# Reshaping a nanobody's interface with a HEPN domain

The target, a HEPN domain-containing protein from the Bacteroidota/Chlorobiota group: MNKSIDDLIKYRIERAFETLADARILADNSSWNSCINRLYYASFYCINALLIKNNIRTHTHNGCKSKFHAEFVKTGIIDKNFGKLYSDLFDWRQEGDYADFIAFDQTTVVPLLEQTENLIKAIEKLLK

The starting nanobody: QVQLVESGGGLVQAGGSLRLSCAASGRTSSLDAVGWFRQAPGKEREIVGAIILVYNATYYADSVRGRVTISRDYAQNTVYLQMNSLKPEDTAVYYCAAAEYVRFSRAYRPEEYDYWGQGTQVTVSS

This is the structural model for those sequences.
Amino acid sequence: MNKSIDDLIKYRIERAFETLADARILADNSSWNSCINRLYYASFYCINALLIKNNIRTHTHNGCKSKFHAEFVKTGIIDKNFGKLYSDLFDWRQEGDYADFIAFDQTTVVPLLEQTENLIKAIEKLLK
Amino acid sequence: QVQLVESGGGLVQAGGSLRLSCAASGRTSSLDAVGWFRQAPGKEREIVGAIILVYNATYYADSVRGRVTISRDYAQNTVYLQMNSLKPEDTAVYYCAAAEYVRFSRAYRPEEYDYWGQGTQVTVSS
């Protein structure tokens, strides 16, 4: 059992930054699809920390996304552009439709890396 | 409330290059994405590439991979499509389109776009 909620939150933020670092390594190796998958999980971990801080319990990826949008994006606490980013990364996990005829490269991935880092930092500031 | 005007089309020899422009006017601050589409005679309209404006992230149809680049001029509200190493099969009417909101995974779909230009003809001769 965790001794404090603060330790759990700190652990989730640490995992978010670790996962972002993994995404950068994948991008350096031109592993574009894997990189974007890691960006989703980096975002998920920091958003999960924010929900825990606010006593919002979720059990699914859909639940996490729904609560994040309702409590933080729609309310203006989190910039709507970060809400869009998380939704777009969320959709990537379900990626069937466009994979067959769309090519990804650094022009896709590098901007998403930068935006994901900005999201994690924005959430980290809210947690302090 | 958004108008799009394409320019830069024309006749070019195979192996040549062409740059298309899409000038946007009206309430352009509400736009989320600009896409380039093309339609050859007897075929359905298909994606060439798109830019998600808030990220400045681009992606391209596999059929044009490595031969096209989308860029933008923020000062003139203009998006460009640079096409290189053109082939006769690239012959089509090229359209720019804009969406007020589009999910990244759906930006290849013409039905997601709210505003359309009139189209500009590109003809690649052999």

The site combined helical target residues, including Lys84, Leu85, Asp88, Asp91, Thr107 and Thr108, with a loop around Ile102. The nanobody approached mainly through CDR2 and CDR3, with some help from CDR1 and the framework. Numbering runs sequentially along each chain, not by an antibody scheme.

Every structure and outcome here was computed, with the interface judged from predictions rather than measurements. Each mutant was made from, and compared with, the best design so far, called the incumbent.

## CDR2 and CDR3 along the helical face

Y55F with Y108L underperformed badly in silico, leaving no reliable placement for the nanobody. Binder Tyr55 had lain against target Lys84, Leu85, Asp88 and Leu112, hydrogen-bonding to Asp88 and the backbone of Lys84 and Leu85. Binder Tyr108 had rested on target Tyr98 and Phe101. Phenylalanine lacks the hydroxyl and leucine the ring, and either loss could have mattered.

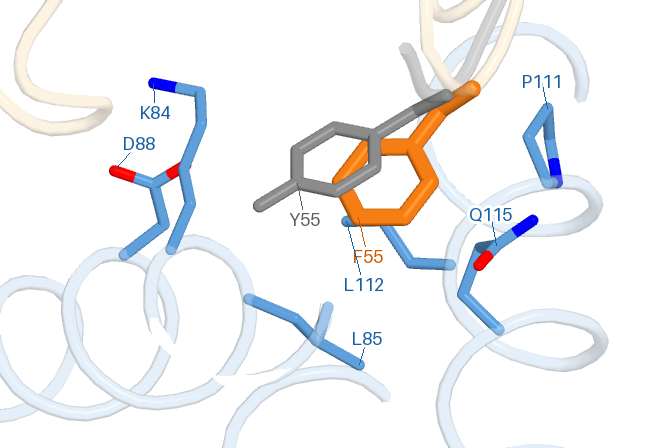
Y55F overlaid on the earlier pose near target Lys84, Leu85 and Asp88, with the old side chain gray, the new one orange and target residues blue. In every panel, a dashed line is a polar contact in that particular model; the text counts only contacts that most of the models share.

With S105I, predicted affinity rose, and this mutant became the incumbent. The binder's serine had reached only target Tyr98, whereas isoleucine also met Asp91 and Trp92. The larger, nonpolar side chain probably covered surface that serine had left bare.

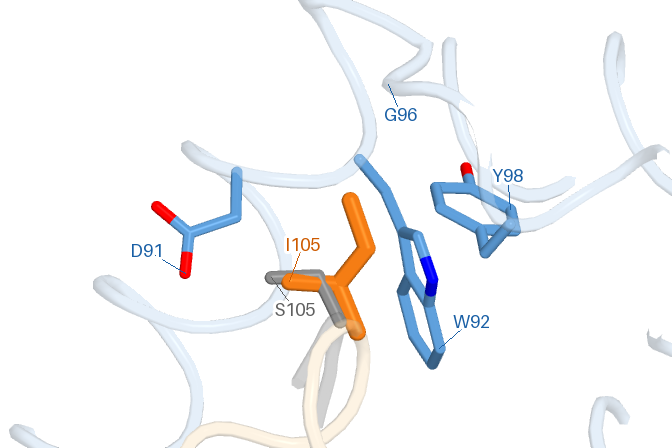
S105I beside target Asp91, Trp92 and Tyr98.

Y55L with R106S was computed to be strongly unfavorable, and the complex could not be modelled with confidence. Binder Arg106 had no persistent target contact, so suspicion fell on the loss of Tyr55's ring and hydroxyl, although the pair did not isolate it.

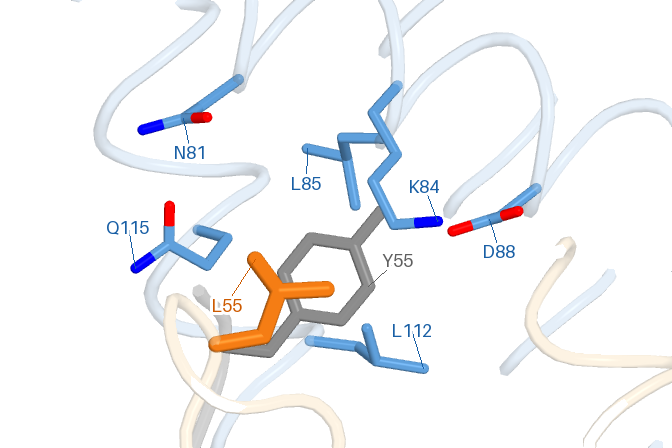
Y55L overlaid on the earlier pose near target Lys84, Leu85 and Asp88.

The modelled interface deteriorated with T58I. Isoleucine kept backbone hydrogen bonds to target Thr107 and Thr108 but lost threonine's side-chain bond and its backbone pairing with Thr107. Binder Arg106 gained a salt bridge to target Glu95, but binder Tyr55, Ala57 and Tyr60 each lost a contact. The hydroxyl may have helped hold this stretch in register.

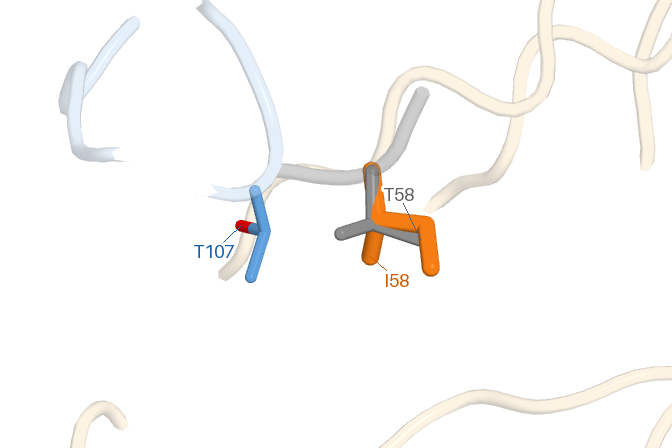
T58I next to target Thr107.

Y55W with V102A was far less likely to bind, by the model, which found no dependable pose. Binder Val102 had bonded to target Lys84 through its backbone, which alanine retains. Tryptophan's bulk and missing hydroxyl were the likelier trouble, though alanine could have loosened CDR3.

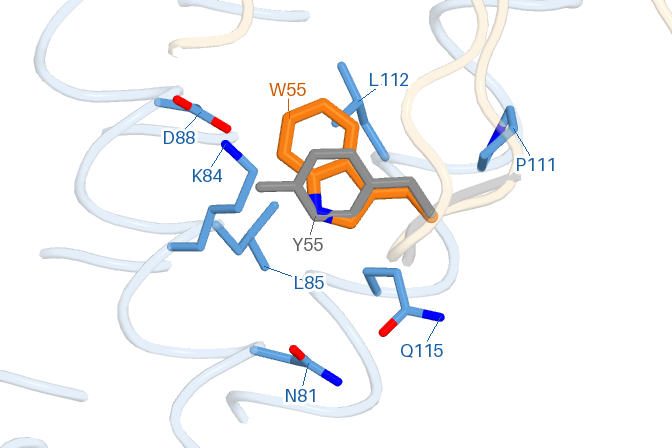
Y55W among target Lys84, Leu85, Asp88 and Leu112.

## Around target Lys84

Predicted affinity fell sharply for Y101W with V102Y, and the binding mode became uncertain. Binder Tyr101 had only grazed target Lys84, beside the backbone bond from Val102. Enlarging both neighbors may have crowded the lysine or reshaped CDR3.

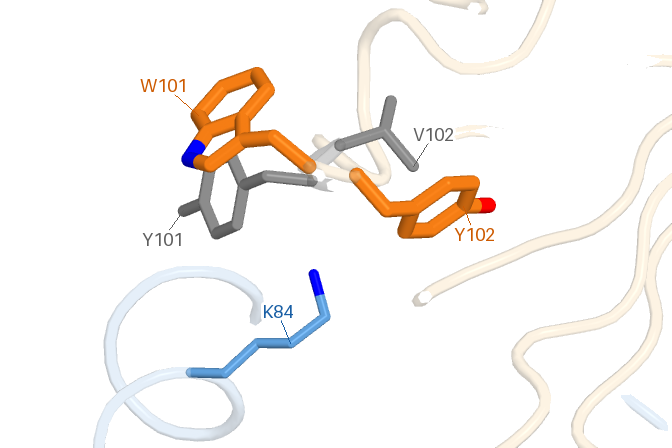
Y101W and V102Y overlaid on the earlier pose beside target Lys84.

V54I left the modelled interface about level, so the incumbent stayed. Isoleucine touched target Asn81 and Lys84 just as valine had, while binder Tyr55 lost its packing against Lys84 and binder Ile105 its contact with target Tyr98. The extra carbon apparently bought nothing.

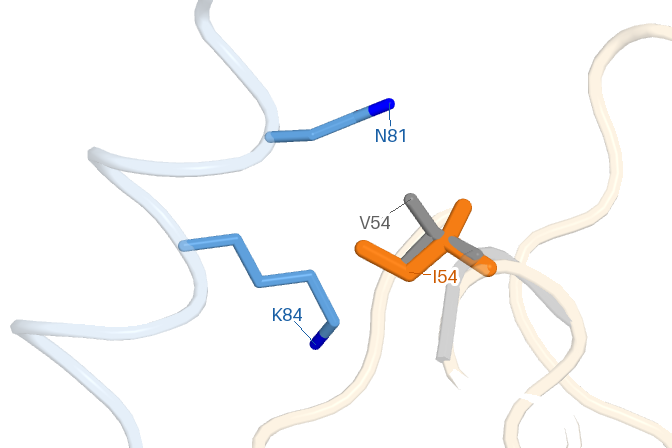
V54I against target Asn81 and Lys84.

Y55R, made alone, greatly underperformed in silico and gave no trustworthy complex. Arginine might in principle pair with target Asp88, but it would also bring positive charge near Lys84 and put a flexible chain where a ring had met Leu85 and Leu112. This was the cleanest evidence for the tyrosine's importance.

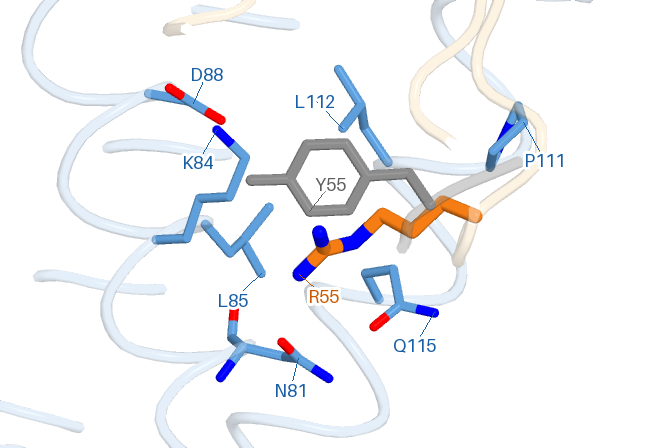
Y55R overlaid on the earlier pose near target Lys84, Asp88 and Leu112.

## The target loop and its flanks

Y108R was computed to be unfavorable. In the incumbent, binder Tyr108 sat against target Ile102, which arginine merely brushed. Binder Arg65 gained a salt bridge to target Asp105, but the backbone bond from binder Tyr60 to target Ala103 disappeared, as did Ile105's contact with target Tyr98. A charged side chain seemed a poor match for this nonpolar patch.

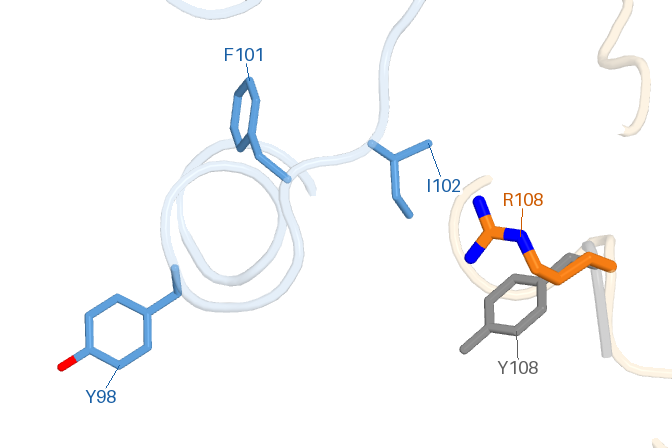
Y108R near target Tyr98, Phe101 and Ile102.

Y59N with F104L outperformed the incumbent in silico and replaced it. Binder Leu104 kept the backbone bond to target Asp88 and the packing against Asp88 and Thr108, while exchanging Trp92 for the target's own Phe104. Binder Asn59 made only light contacts where tyrosine had leaned on target Ile102. Binder Arg65 engaged target Ala103 and Asp105, and Thr58 gained a backbone bond to target Thr107, though Tyr60 lost its bond to Ala103. The smaller side chains may have let the surfaces settle differently, but neither could be credited alone.

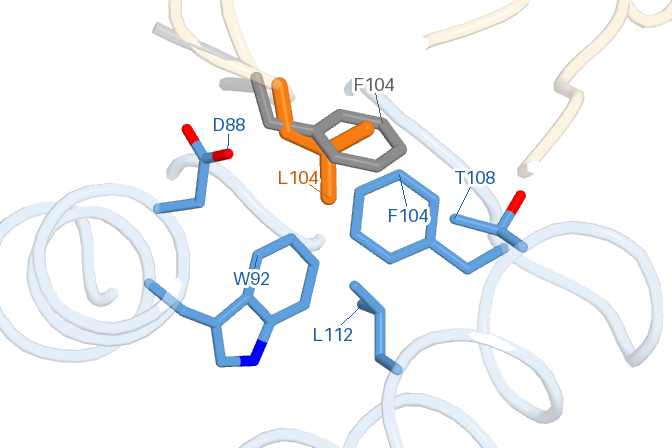
F104L among target Asp88, Trp92, Phe104 and Thr108.

The modelled interface deteriorated markedly under I52T with Y108I. Binder position 52 lost its faint touch on target Lys84, and position 108 shifted from target Ile102 to Phe101. Packing also lapsed between binder Tyr55 and target Asp88 and between binder Arg103 and target Asp91, and Arg65 lost its bond to Ala103. Such scattered losses suggested a shifted fit, traceable to neither change in particular.

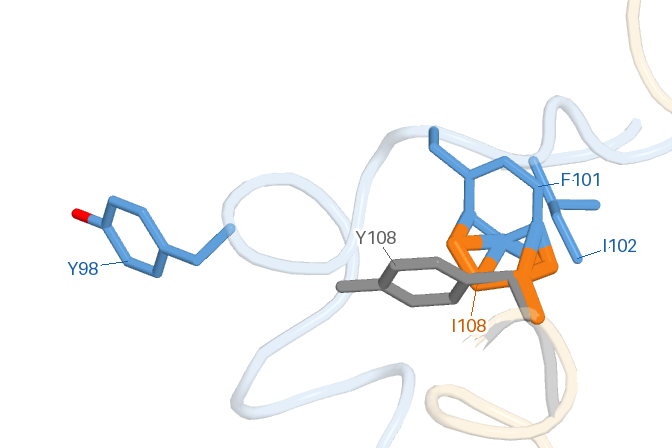
Y108I beside target Tyr98, Phe101 and Ile102.

I105P made binding much less likely, by the model, and no convincing pose emerged. Binder Ile105 had by then been contacting target Asp91, Trp92, Glu95 and Tyr98, with a backbone hydrogen bond to Tyr98. Proline has less reach, lacks an amide hydrogen and restricts the backbone, any of which could have disrupted this part of CDR3.

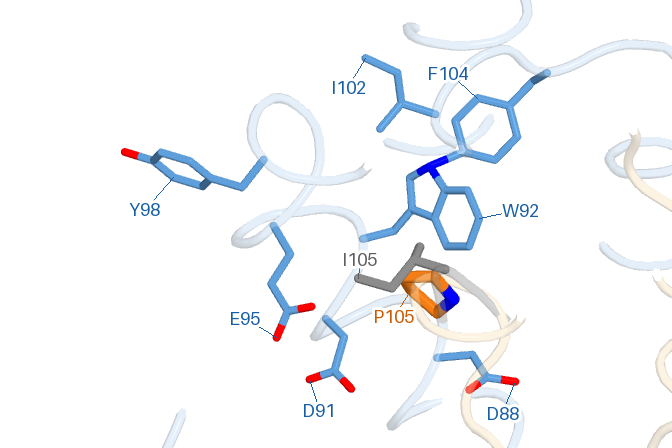
I105P near target Asp91, Trp92, Glu95 and Tyr98.

## The charged helical surface

D32E with Y55W was computed to be highly unfavorable, with the nanobody's position unresolved. Binder Asp32, in CDR1, had formed a salt bridge with target Lys84, and glutamate kept the charge on a longer arm. Since the earlier Tyr55-to-tryptophan mutant had fared similarly, this result said little about glutamate itself.

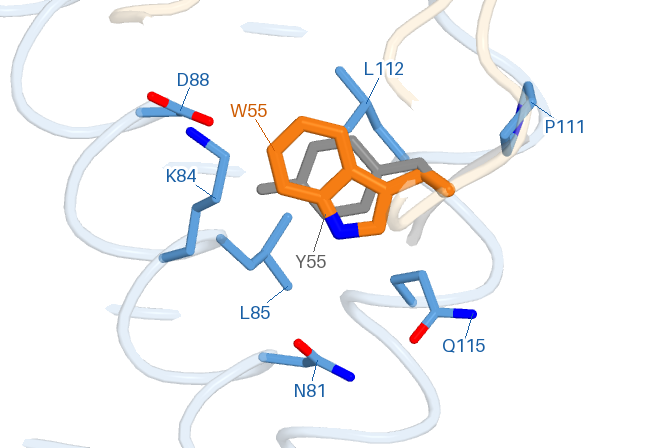
Y55W beside target Lys84, Asp88, Leu112 and Gln115.

For Y55D with Y101R, predicted affinity dropped steeply, again without a credible complex. Aspartate stood to place negative charge by target Asp88 while giving up the ring's contacts, which now extended to target Gln115. Arginine replaced a tyrosine that had skimmed target Lys84 and Ser87, so like charges could have clashed at either position.

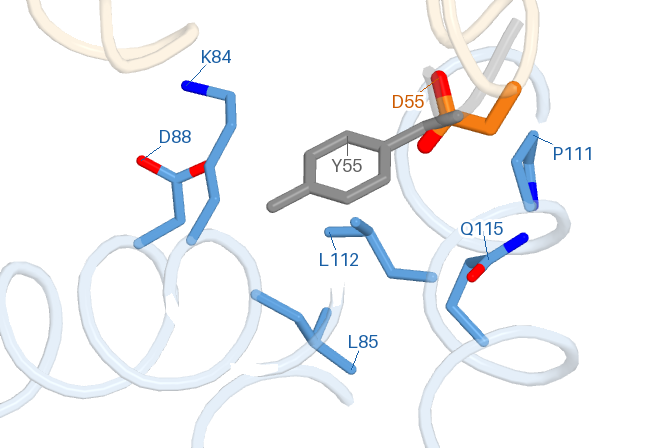
Y55D overlaid on the earlier pose near target Lys84, Asp88 and Gln115.

## Between target Ile102 and Thr108

The modelled interface improved with N59Y and A107I, and both were carried forward. The restored binder Tyr59 rested against target Ile102 and Phe104, which asparagine had only skirted. Binder Ile107 just reached Ile102, where alanine had made no lasting contact, though Arg103 lost its packing against target Asp91. Better coverage of the nonpolar loop plausibly explained the gain, but the two contributions were not separated.

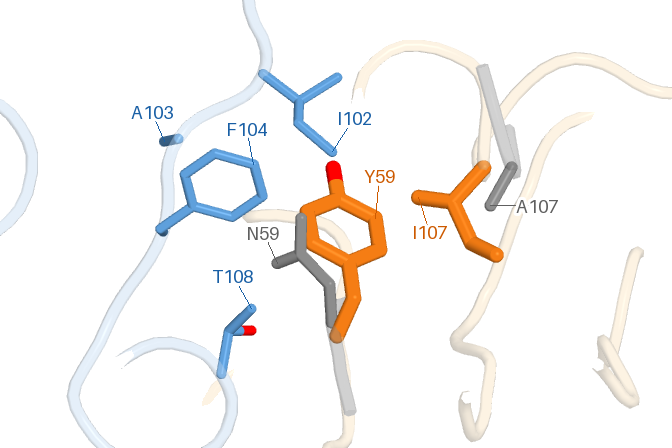
N59Y and A107I around target Ile102, Ala103 and Phe104.

T58L with Y59N underperformed in silico. Binder Leu58 retained some backbone bonds but lost the side-chain bond to target Thr107 and the backbone pairing with Thr108. Binder Asn59 let go of target Ile102 and only brushed Phe104 and Thr108. The result echoed T58I, though losing the tyrosine may also have contributed.

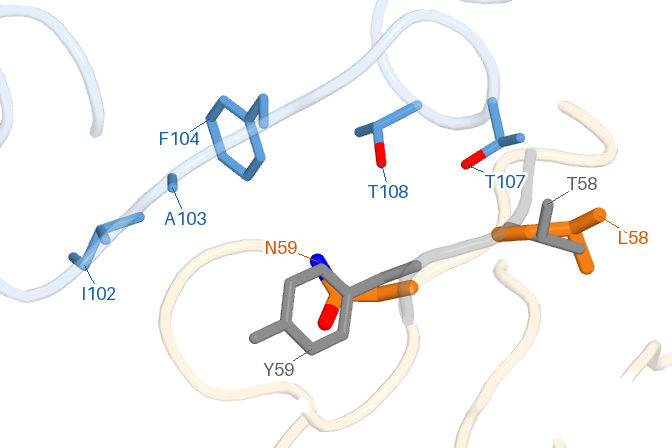
T58L and Y59N near target Ile102, Phe104, Thr107 and Thr108.

## What the target wants

The best design carried F104L, S105I and A107I, with Tyr59 back in place. It far outperformed the starting nanobody in silico, and its interface was predicted with confidence.

Its sequence: QVQLVESGGGLVQAGGSLRLSCAASGRTSSLDAVGWFRQAPGKEREIVGAIILVYNATYYADSVRGRVTISRDYAQNTVYLQMNSLKPEDTAVYYCAAAEYVRLIRIYRPEEYDYWGQGTQVTVSS

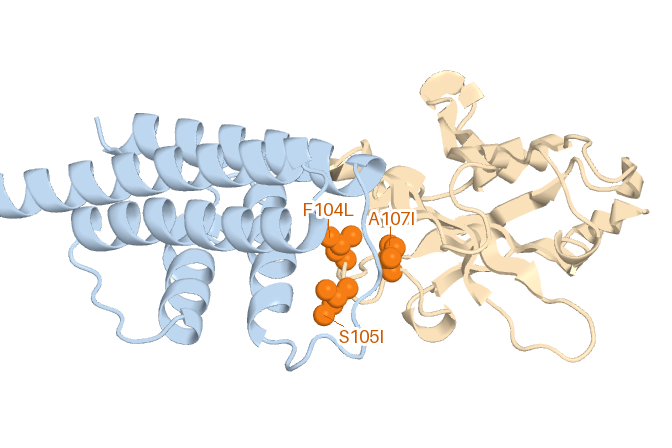
The whole final complex, with the target pale blue, the binder pale orange and side chains that differ from the start as orange spheres.

The predictions favor tyrosine at binder position 55, offering both a ring and a hydroxyl to the surface formed by target Lys84, Leu85, Asp88 and Leu112. Every mutant replacing it fared far worse, although only arginine was tested alone. They also favor threonine at 58, hydrogen-bonded to target Thr107, over isoleucine and probably leucine.

In CDR3, the model prefers isoleucine at 105 to serine or proline, and tyrosine at 108, against target Ile102, to arginine. Binder Leu104, Ile107 and Tyr59 supply further nonpolar contact around target Ile102 and Phe104, but their support comes only from paired changes. Salt bridges from binder Asp32, Arg103 and Arg65 to target Lys84, Asp91 and Asp105, respectively, complete the modelled interface, though their individual worth was not established.

On these predictions, a designer should avoid disturbing Tyr55 or Thr58, putting proline at 105 or arginine at 108, and enlarging binder positions 101 and 102 together beside target Lys84.